# Designing a minibinder against A-type ATP synthase subunit D

Target, A-type ATP synthase subunit D from Archaea: MAKIGEGPKPTRMELLALRKRLALAKRGYELLEEKRDALISRFFELIKLRNNLRKDVEESLKQIYEKYKEAKAILGKDIDSVIAAIPPIKNIKISQQYIMGVSVPRIERVEWEPKYTLYASTAAFDEMLTLMKNTTENLTKLIEVEHALLELSDEIMKTRRRVNALKYIMIPKLQQSIKWISLVLEERAREEFYRKKLIKRKKEEAYA

Starting binder, a 66-residue minibinder: DYQPALLILFPYYLQLLLSMKLSAEDSNDLADIVFNIIYPNADEEVKKIIEKQKKIFKEIVEKRSQ

In silico complex, binder last:
């Protein structure tokens, strides 16, 4: 518990300054609370999108696995050499977008060209690679959403800490200081009133 | 630069493979496919990390099959 008299001076100017600071703190609290609620709403929208994308990717992986099994039945041990010959990714184009002031990565394009290999490949393996190329678009969107969820979660936590600091620390401290200064100034006003009244009575009694 | 995206992409794909509960051989082949796509052009630091991720994945799927 903070000591009375510690901190600001008990003057009318200081009381007005503290009231102004309290009003600003309350306004800041309201704005941060609104930001927090909006961030949480957006977060849950992205969770729904993530769940739908995950279902699509999982279904695509089942189709890829079925084509892998067909290719393996034809190629046997040779599938290892065909897998080793798959051309590598050329590039992933990444940009930034902003969601409610939070910078979130966006994956615009995956530059990967699966190529038919003449001596080692089969139609099933080539179909599997085509499915993988198509699945890559949904997988990159899924990863984009997962990353956005992490960034929004971090921003939500930061915003909650700021809200709590204002609500439970700063605003109560300002309210307590204002209450204390108000009581001190009120007591001083009462003492001055009685002093003036006593002087007036003594003056009237002397003339009387 | 796309290198940090590989560090998210590869382990996520491996987790999806684990959820399919395939044989160890099939799991390792499907993991190798994506590994061979991303590995050759990865930076040396990213290569070390995805090698470790693949090793851990291989250990998990082989332990499951025993």
């Amino acid at each position: 518990m903070a000591k009375i008299g510690e901190g600001p001076k008990p003057t009318r100017m200081e009381l007005l300054a503290l009231r102004k600071r309290l009003a600003l703190a309350k306004r800041g609290y309201e704005l941060l609370e609104e930001k927090r609620d909006a961030l949480i709403s957006r977060f849950f929208e992205l969770i729904k999108l993530r769940n739908n994308l995950r279902k699509d990717v999982e279904e695509s992986l089942k189709q890829i696995y079925e084509k892998y099994k067909e290719a393996k039945a034809i190629l046997g041990k040779d599938i290892d050499s065909v897998i080793a010959a798959i051309p590598p990714i050329k590039n992933i184009k990444i940009s930034q977008q902003y969601i409610m002031g939070v910078s979130v990565p966006r994956i615009e394009r995956v530059e990967w060209e699966p190529k038919y290999t003449l001596y080692a490949s089969t139609a099933a393996f080539d179909e599997m690679l085509t499915l993988m190329k198509n699945t890559t678009e949904n997988l990159t969107k899924l990863i984009e959403v997962e990353h956005a969820l992490l960034e929004l979660s971090d921003e939500i936590m930061k915003t909650r800490r700021r809200v709590n600091a204002l609500k439970y620390i700063m605003i109560p401290k300002l309210q307590q200081s204002i209450k204390w200064i108000s009581l001190v100034l009120e007591e001083r006003a009462r003492e001055e009133f009685y002093r003036k009244k006593l002087i007036k009575r003594k003056k009237e009694e002397a003339y009387a | 630069d796309y290198q940090p995206a590989l560090l998210i992409l590869f382990p996520y794909y491996l987790q999806l493979l684990l959820s399919m509960k395939l044989s160890a051989e099939d799991s390792n082949d499907l993991a190798d496919i994506v590994f061979n796509i991303i590995y050759p052009n990865a930076d040396e630091e990213v290569k070390k990390i995805i090698e470790k991720q693949k090793k851990i994945f291989k250990e998990i799927v082989e332990k499951r099959s025993q």

No laboratory measurements were used; the structures and the binding effects described here are all computational predictions.

## Tyr12Leu

Tyr12 sat in the binder's first helix, hydrogen-bonded to the target's Arg54 and Glu146 and resting on the target's Leu139 and Leu142. Leucine is greasy too, but has no hydroxyl.

The change was predicted to render the binder far less potent at binding the target, so the starting design stayed the incumbent. The model no longer placed the binder reliably, leaving no new contacts to read. Losing the hydroxyl's hydrogen bonds probably contributed.

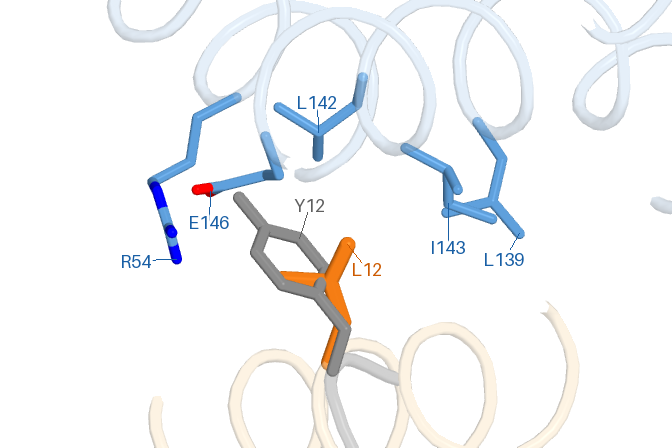
Tyr12Leu, with the old side chain in gray, the new one in orange and the target's residues, including Arg54, Leu139 and Glu146, in blue. The close-ups each come from a single predicted structure, whose polar contacts are dashed; the text follows the consensus of the predictions, so the two can differ.

## Tyr2Leu + Leu30Val

Tyr2, near the start of helix 1, lay against the target's Asn91 and Ile92. Leu30, in helix 2, covered the target's Tyr68. Both replacements were smaller and hydrophobic.

Carrying this pair, the binder was predicted to form a much weaker interaction with the target than the incumbent's, and neither change was kept. The altered complex could not be modelled with confidence. The lost bulk may have hurt, but the contacts do not explain so large a drop, or say which change caused it.

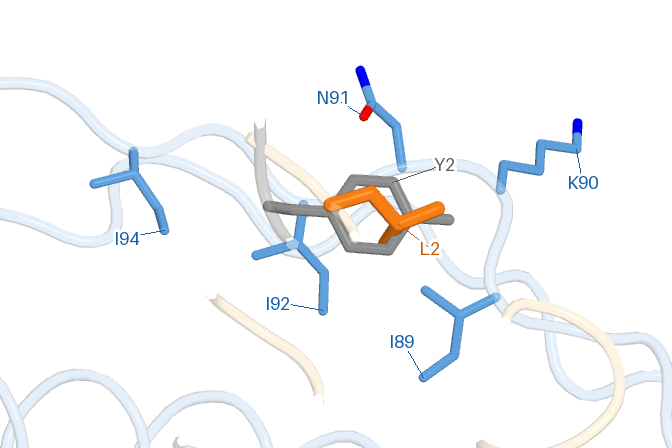
Tyr2Leu beside the target's Lys90, Asn91 and Ile92.

## Leu9Met + Leu16Ile

Both leucines belonged to helix 1: Leu9 touched the target's Ile143, and Leu16 touched its Leu61. The swaps kept both positions hydrophobic and altered only side-chain shape.

The predicted binding outlook was negative, a plain loss rather than a collapse, and the incumbent stood. Met9 gained the target's Leu139 and Ile16 gained its Glu58. Elsewhere, though, Tyr2 lost Asn91, and Tyr12 lost both Leu139 and its hydrogen bond to Arg54. Those losses probably outweighed the local gains.

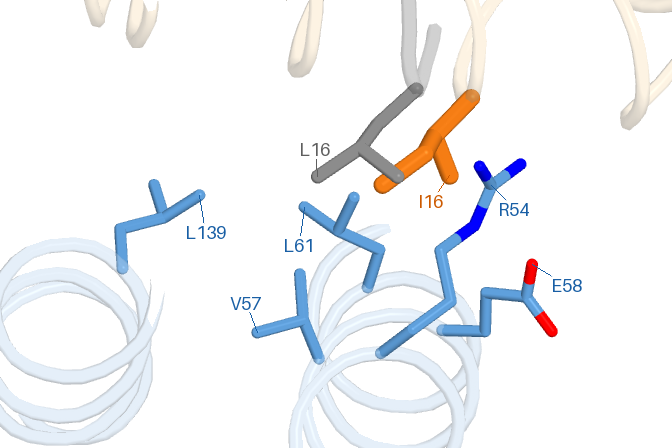
Leu16Ile among the target's Val57, Glu58 and Leu61.

## Tyr12Arg + Asp29Asn + Leu30Ile

Tyr12 made the contacts described above. In helix 2, Asp29 hydrogen-bonded to the target's Tyr68 and also touched Ile83, but sat close to the target's Asp80, which carries the same charge. Leu30 again covered Tyr68.

Predicted outcome: a large loss of affinity, with nothing carried forward. No dependable placement emerged. Arg12 would bring positive charge near the target's Arg54, a possible liability, although Glu146 is also close by. The three effects cannot be separated.

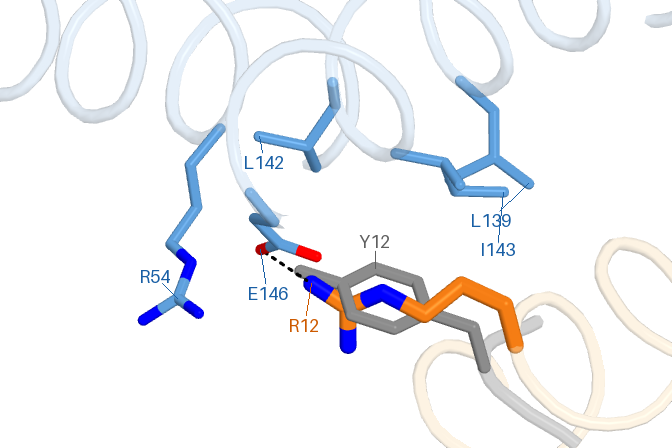
Tyr12Arg near the target's Arg54, Leu139 and Glu146.

## Ile33Asn

Ile33, in the middle of helix 2, was buried among the target's Ile83, Ile86, Met128 and Met132. Asparagine put a polar amide there.

This one change was predicted to render the binder far less potent at binding the target, and it was dropped. The model lost its confident placement of the binder. A likely reason is that the amide finds no good partner among four hydrophobic side chains.

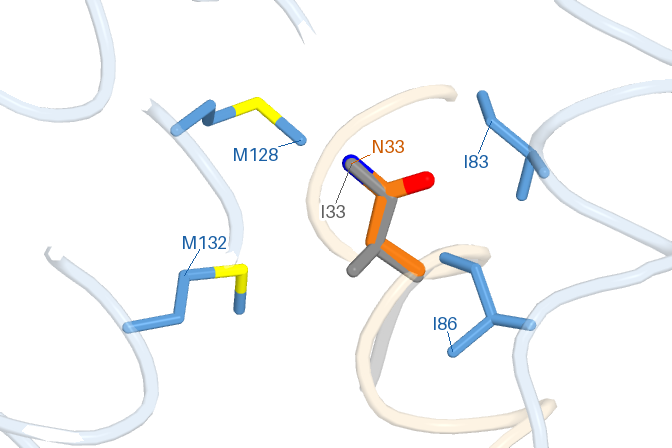
Ile33Asn laid onto the earlier design's pose, with the target's Ile83, Ile86, Met128 and Met132.

## Leu30Pro + Ile37Val

Leu30 covered the target's Tyr68. Ile37, further along helix 2, touched the target's Ile86, Ile89 and Trp112, and its backbone hydrogen-bonded to the backbone of Ile89.

With both changes, the binder was predicted to interact much more weakly with the target than the incumbent did, and the incumbent remained. No trustworthy complex was obtained. Proline tends to disrupt a helix, which may be the larger problem, but the pair was not split.

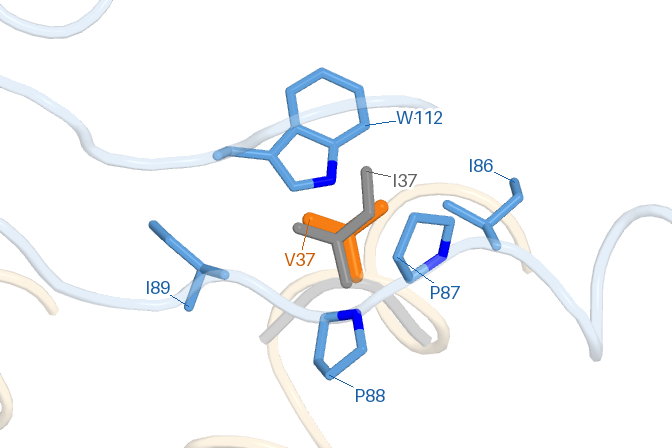
Ile37Val laid onto the earlier design's pose, with the target's Ile86, Ile89 and Trp112.

## Leu22Trp + Ile33Arg

Leu22, in the loop between the helices, touched the target's Tyr65. Ile33 filled the hydrophobic pocket already described. The changes brought a larger aromatic to the loop and a positive charge to the pocket.

The predicted binding outlook was strongly negative, and neither change was kept. Again the binder had no settled position on the target. Burying arginine's charge among isoleucines and methionines is probably costly, in keeping with Ile33Asn; the part played by Trp22 is unknown.

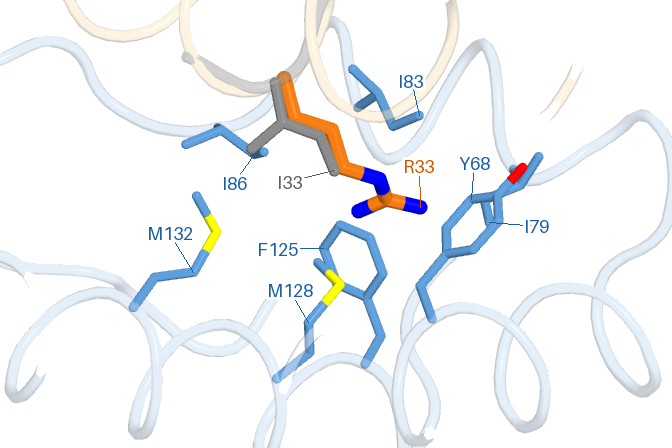
Ile33Arg laid onto the earlier design's pose, with the target's Ile83, Ile86, Met128 and Met132.

## Leu6Phe + Asp26Ile

Leu6, in helix 1, only grazed the target's Ile92. Asp26, early in helix 2, did much more: it hydrogen-bonded to the target's Tyr65 and Tyr68 and formed a salt bridge with Lys72.

Predicted outcome: a large loss of affinity, and the incumbent held. The new complex was too uncertain to interpret. Isoleucine can neither hydrogen-bond through its side chain nor pair with Lys72, which may account for much of the loss, though Phe6 was changed alongside it.

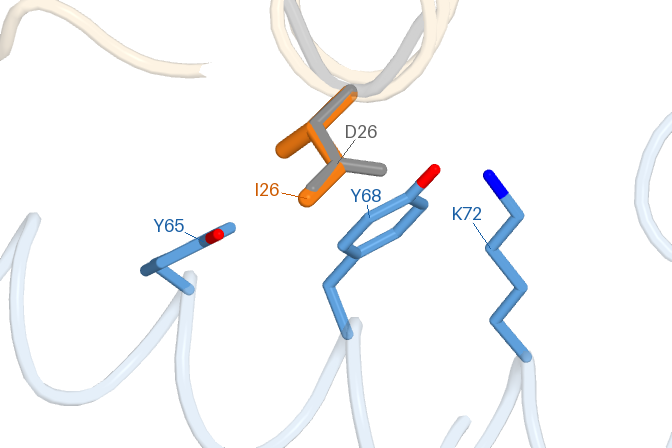
Asp26Ile laid onto the earlier design's pose, with the target's Tyr65, Tyr68 and Lys72.

## Gln15Glu + Leu17Ile + Asp29Lys

Gln15 and Leu17, both in helix 1, had no steady contact with the target. Asp29 bonded to the target's Tyr68 but lay near the like-charged Asp80.

Together these changes were predicted to render the binder more potent at binding the target, and all three were carried into a new incumbent. Glu15 formed a salt bridge with the target's Arg54, and Lys29 formed one with Asp80 while still touching Tyr68. Ile17 only brushed Leu61. Tyr2 and Tyr13 also gained hydrogen bonds to the target's backbone, at Lys90 and Thr136. Better charge matching is the likely theme, but the gain belongs to the set.

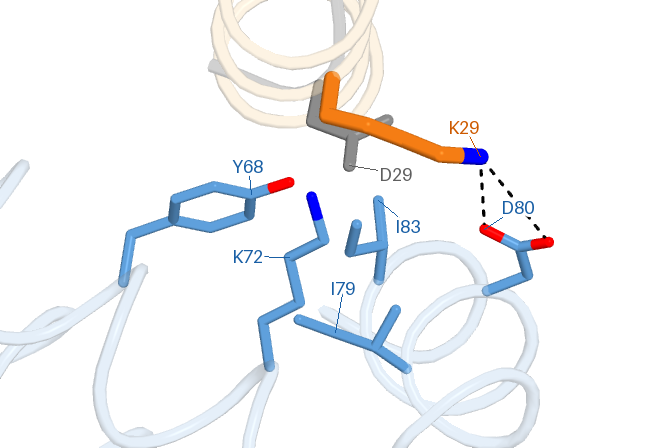
Asp29Lys near the target's Tyr68, Asp80 and Ile83.

## Leu9Tyr + Ile37Arg

In the new incumbent, Leu9 touched the target's Leu139 and Ile143. Ile37 touched Ile89, Trp112 and Met132 and kept its backbone hydrogen bond to Ile89.

The modelled interaction with the target was much weaker than the incumbent's, so both changes were discarded. The model could not seat this version with any certainty. Arginine's charge suits the hydrophobic surroundings of position 37 poorly, and Tyr9 may have been too bulky; the result does not separate them.

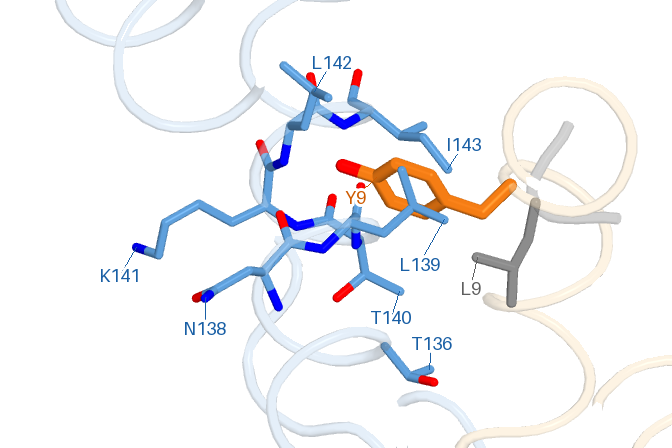
Leu9Tyr laid onto the earlier design's pose, with the target's Leu139, Thr140 and Ile143.

## Tyr12Leu, on the new incumbent

The first change was repeated in the new background. Here Tyr12 hydrogen-bonded to the target's Arg54 and Glu146 and touched Leu139, Leu142 and Ile143.

The predicted binding outlook was strongly negative once more, and Tyr12 stayed. This time the contacts could be read: Leu12 kept only Leu139. The lost hydrogen bonds and smaller contact surface probably both mattered.

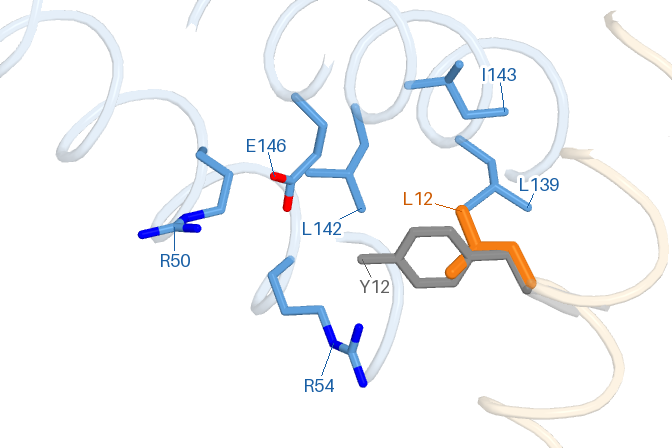
Tyr12Leu in the new background, with the target's Arg54, Leu139, Ile143 and Glu146.

## Tyr2Gln

Tyr2 touched the target's Asn91 and Ile92, and its side chain hydrogen-bonded to the backbone of Lys90. Glutamine is smaller and polar, with no ring.

Predicted outcome: no real change in affinity, so the incumbent was left as it was. Gln2 kept only Ile92, and Tyr12 lost its hydrogen bond to Arg54. In return, Ala5 reached Ile92 and Leu16 reached the target's Val57. Gains and losses may roughly have cancelled.

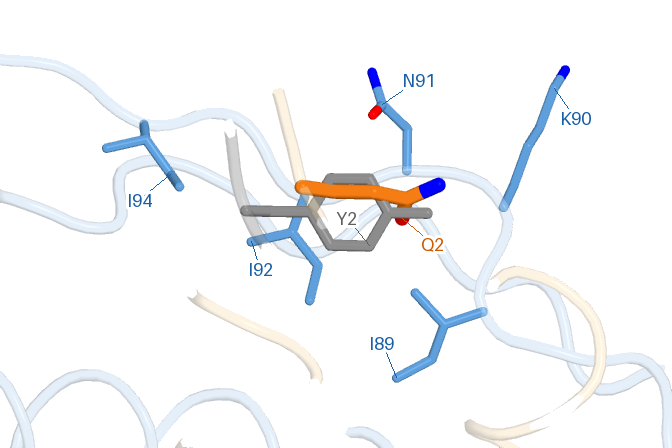
Tyr2Gln beside the target's Lys90, Asn91 and Ile92.

## Asn36Ile

Asn36, in helix 2, touched the target's Ile83; in the starting design its side chain had also hydrogen-bonded to the backbone there. Isoleucine is hydrophobic and cannot make that bond.

The change was predicted to render the binder less potent at binding the target, a plain loss, and it was not kept. Ile36 touched Ile86 instead, and Ala5 gained Ile92. Meanwhile Tyr2 and Tyr12 lost hydrogen bonds to Lys90 and Arg54, and Tyr13 lost contact with Thr135. The lost polar contacts probably cost more than the new hydrophobic ones returned.

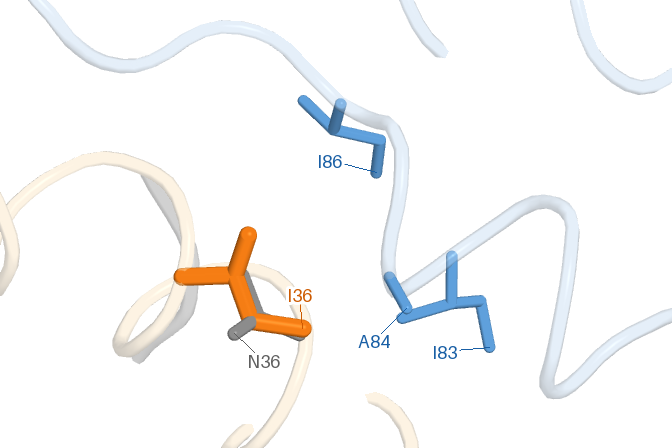
Asn36Ile near the target's Ile83, Ala84 and Ile86.

## Asn41Thr

Asn41, near the end of helix 2, used its side chain to hydrogen-bond to the backbone of the target's Ile89. Threonine can also hydrogen-bond, and adds a methyl group.

With this change, the binder was predicted to interact more strongly with the target than the incumbent did, and Thr41 was carried forward. It kept the hydrogen bond and also rested against Ile89. That added hydrophobic contact is the likely source of the gain.

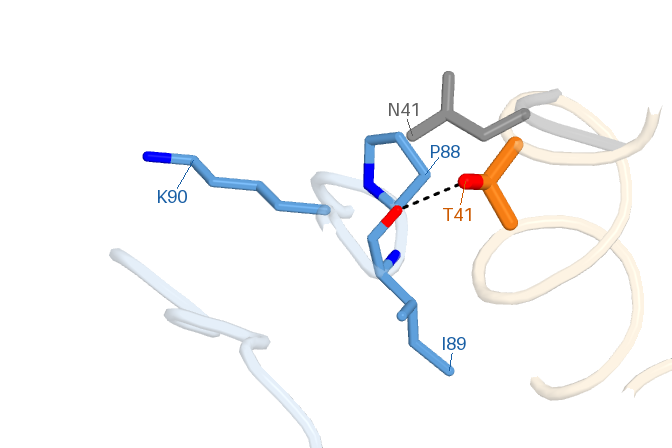
Asn41Thr beside the target's Pro88, Ile89 and Lys90.

## Met20Ser

Met20, towards the end of helix 1, lay against the target's Leu61 and Tyr65. Serine is much shorter and polar.

The predicted binding outlook was strongly negative, and Met20 was retained. No firm placement survived the change. Serine is probably too small and too polar to replace methionine's hydrophobic contact.

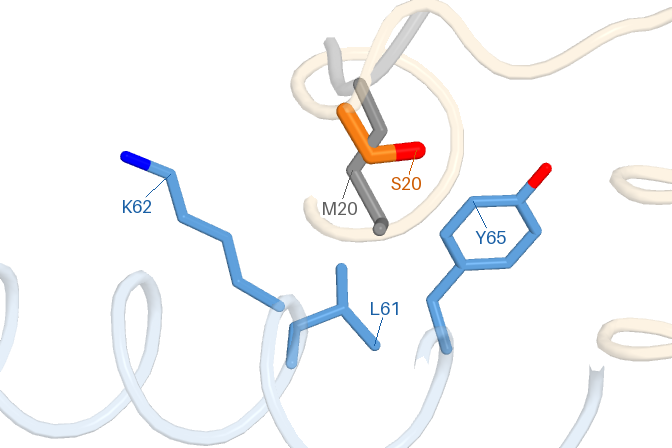
Met20Ser near the target's Leu61, Lys62 and Tyr65.

## Tyr2Gln + Ala5Val

Tyr2 had the contacts listed under Tyr2Gln. Ala5, one turn further along helix 1, came only just within reach of the target's Ile94.

Predicted outcome: a gain of affinity, and both changes entered the incumbent. Val5 touched the target's Ile92, Ile94 and Ile107, Gln2 hydrogen-bonded to the backbone of Ile92, and Leu6 also gained Ile92. Tyr12 lost its bond to Arg54. Since Tyr2Gln alone had been neutral in a slightly earlier background, Val5's added hydrophobic contact is a likely contributor, though Ala5Val was never tested alone.

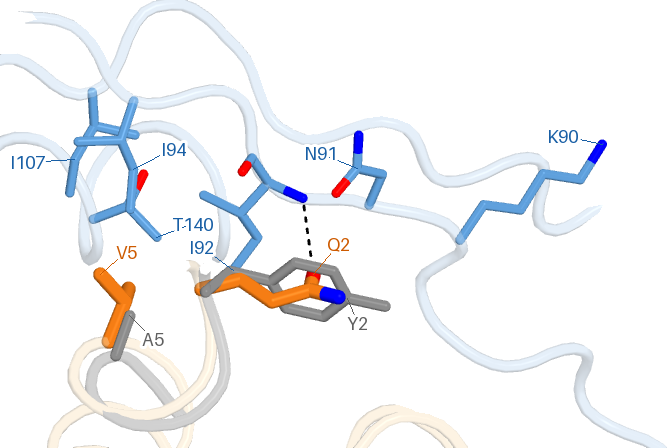
Tyr2Gln + Ala5Val among the target's Ile92, Ile94 and Ile107.

## Asp1Trp + Asp26Val + Lys29Met

Asp1, at the flexible start of the chain, hardly met the target's Ile94. Asp26 hydrogen-bonded to the target's Tyr65 and paired with Lys72. Lys29 touched Tyr68 and paired with Asp80.

The three changes were predicted to render the binder far less potent at binding the target, and none was kept. The complex could not be modelled reliably. Removing two charges that had opposite-charge partners is a probable cause, with Trp1's share unknown.

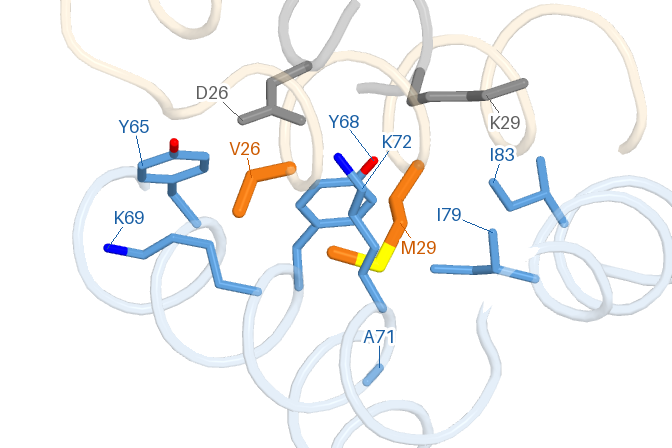
Asp26Val and Lys29Met laid onto the earlier design's pose, with the target's Tyr65, Tyr68 and Lys72.

## Ile8Lys + Tyr12Leu

Ile8, in helix 1, touched the target's Ile143. Tyr12 now hydrogen-bonded to Glu146 alone, while still touching Leu139, Leu142 and Ile143.

Carrying both changes, the binder was predicted to form an interaction that matched the incumbent's, so the incumbent was not replaced. Lys8 still touched Ile143, Leu12 kept Leu139 and Ile143, and Tyr13 moved its hydrogen bond from the backbone of Thr136 to that of Met132. Tyr12Leu had twice been very damaging alone. Lys8 or the altered background may have offset it, but the contacts do not settle which.

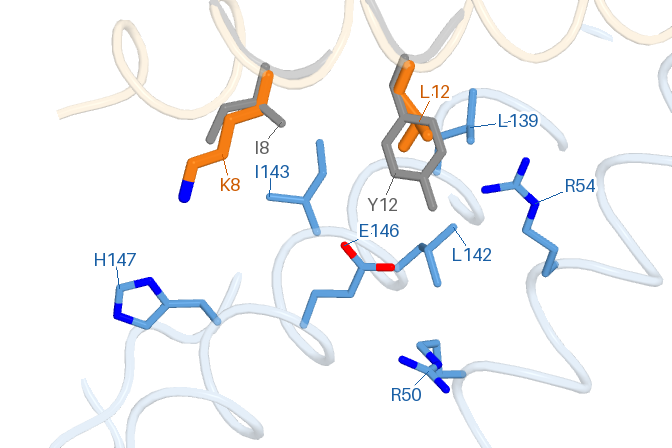
Ile8Lys + Tyr12Leu near the target's Leu139, Ile143 and Glu146.

## The overall best design

The best design was the incumbent formed by Tyr2Gln + Ala5Val. It also carried Gln15Glu, Leu17Ile, Asp29Lys and Asn41Thr, and was predicted to bind far more strongly than the starting design.

Final binder: DQQPVLLILFPYYLELILSMKLSAEDSNKLADIVFNIIYPTADEEVKKIIEKQKKIFKEIVEKRSQ

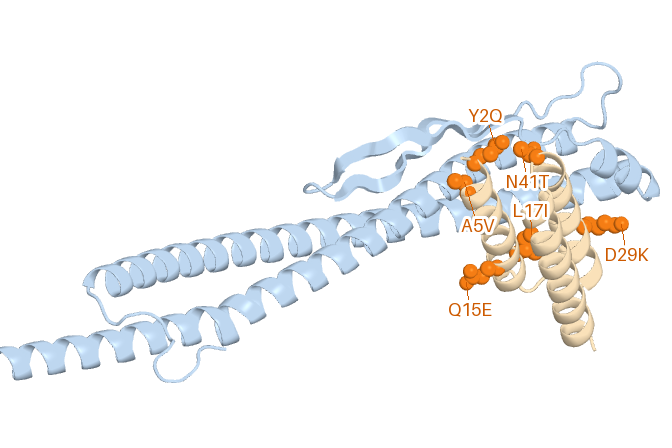
The whole final complex, with the target in pale blue, the binder in pale orange and the side chains that differ from the start as orange spheres.

## What this target wants from a binder

The predictions favor a hydrophobic core flanked by matched charges. In helix 2, position 33 needs a hydrophobic side chain such as isoleucine for the target's Ile83, Ile86, Met128 and Met132; asparagine alone was very damaging. Ile37 is the safe choice beside Ile89 and Trp112, and Leu30 beside Tyr68, though their replacements failed only in combinations. In helix 1, Met20 suits Leu61 and Tyr65, where serine did badly. Valine at position 5 looks useful against Ile92, Ile94 and Ile107.

For charge, the predictions favor Asp26 facing Lys72, Lys29 facing Asp80 and, more tentatively, Glu15 facing Arg54. All of this evidence comes from grouped changes.

Polar side chains earn their place where they meet exposed backbone: asparagine at 36 rather than isoleucine, and threonine at 41, which adds a hydrophobic touch. Position 2 accepts tyrosine or glutamine. Tyr12 is best kept near Leu139 and Glu146, since leucine there was tolerated only alongside Lys8 in the latest background.

The things to avoid are polar or charged groups in the hydrophobic pocket, like charges facing each other, and hydrophobic replacements for residues that hold a salt bridge.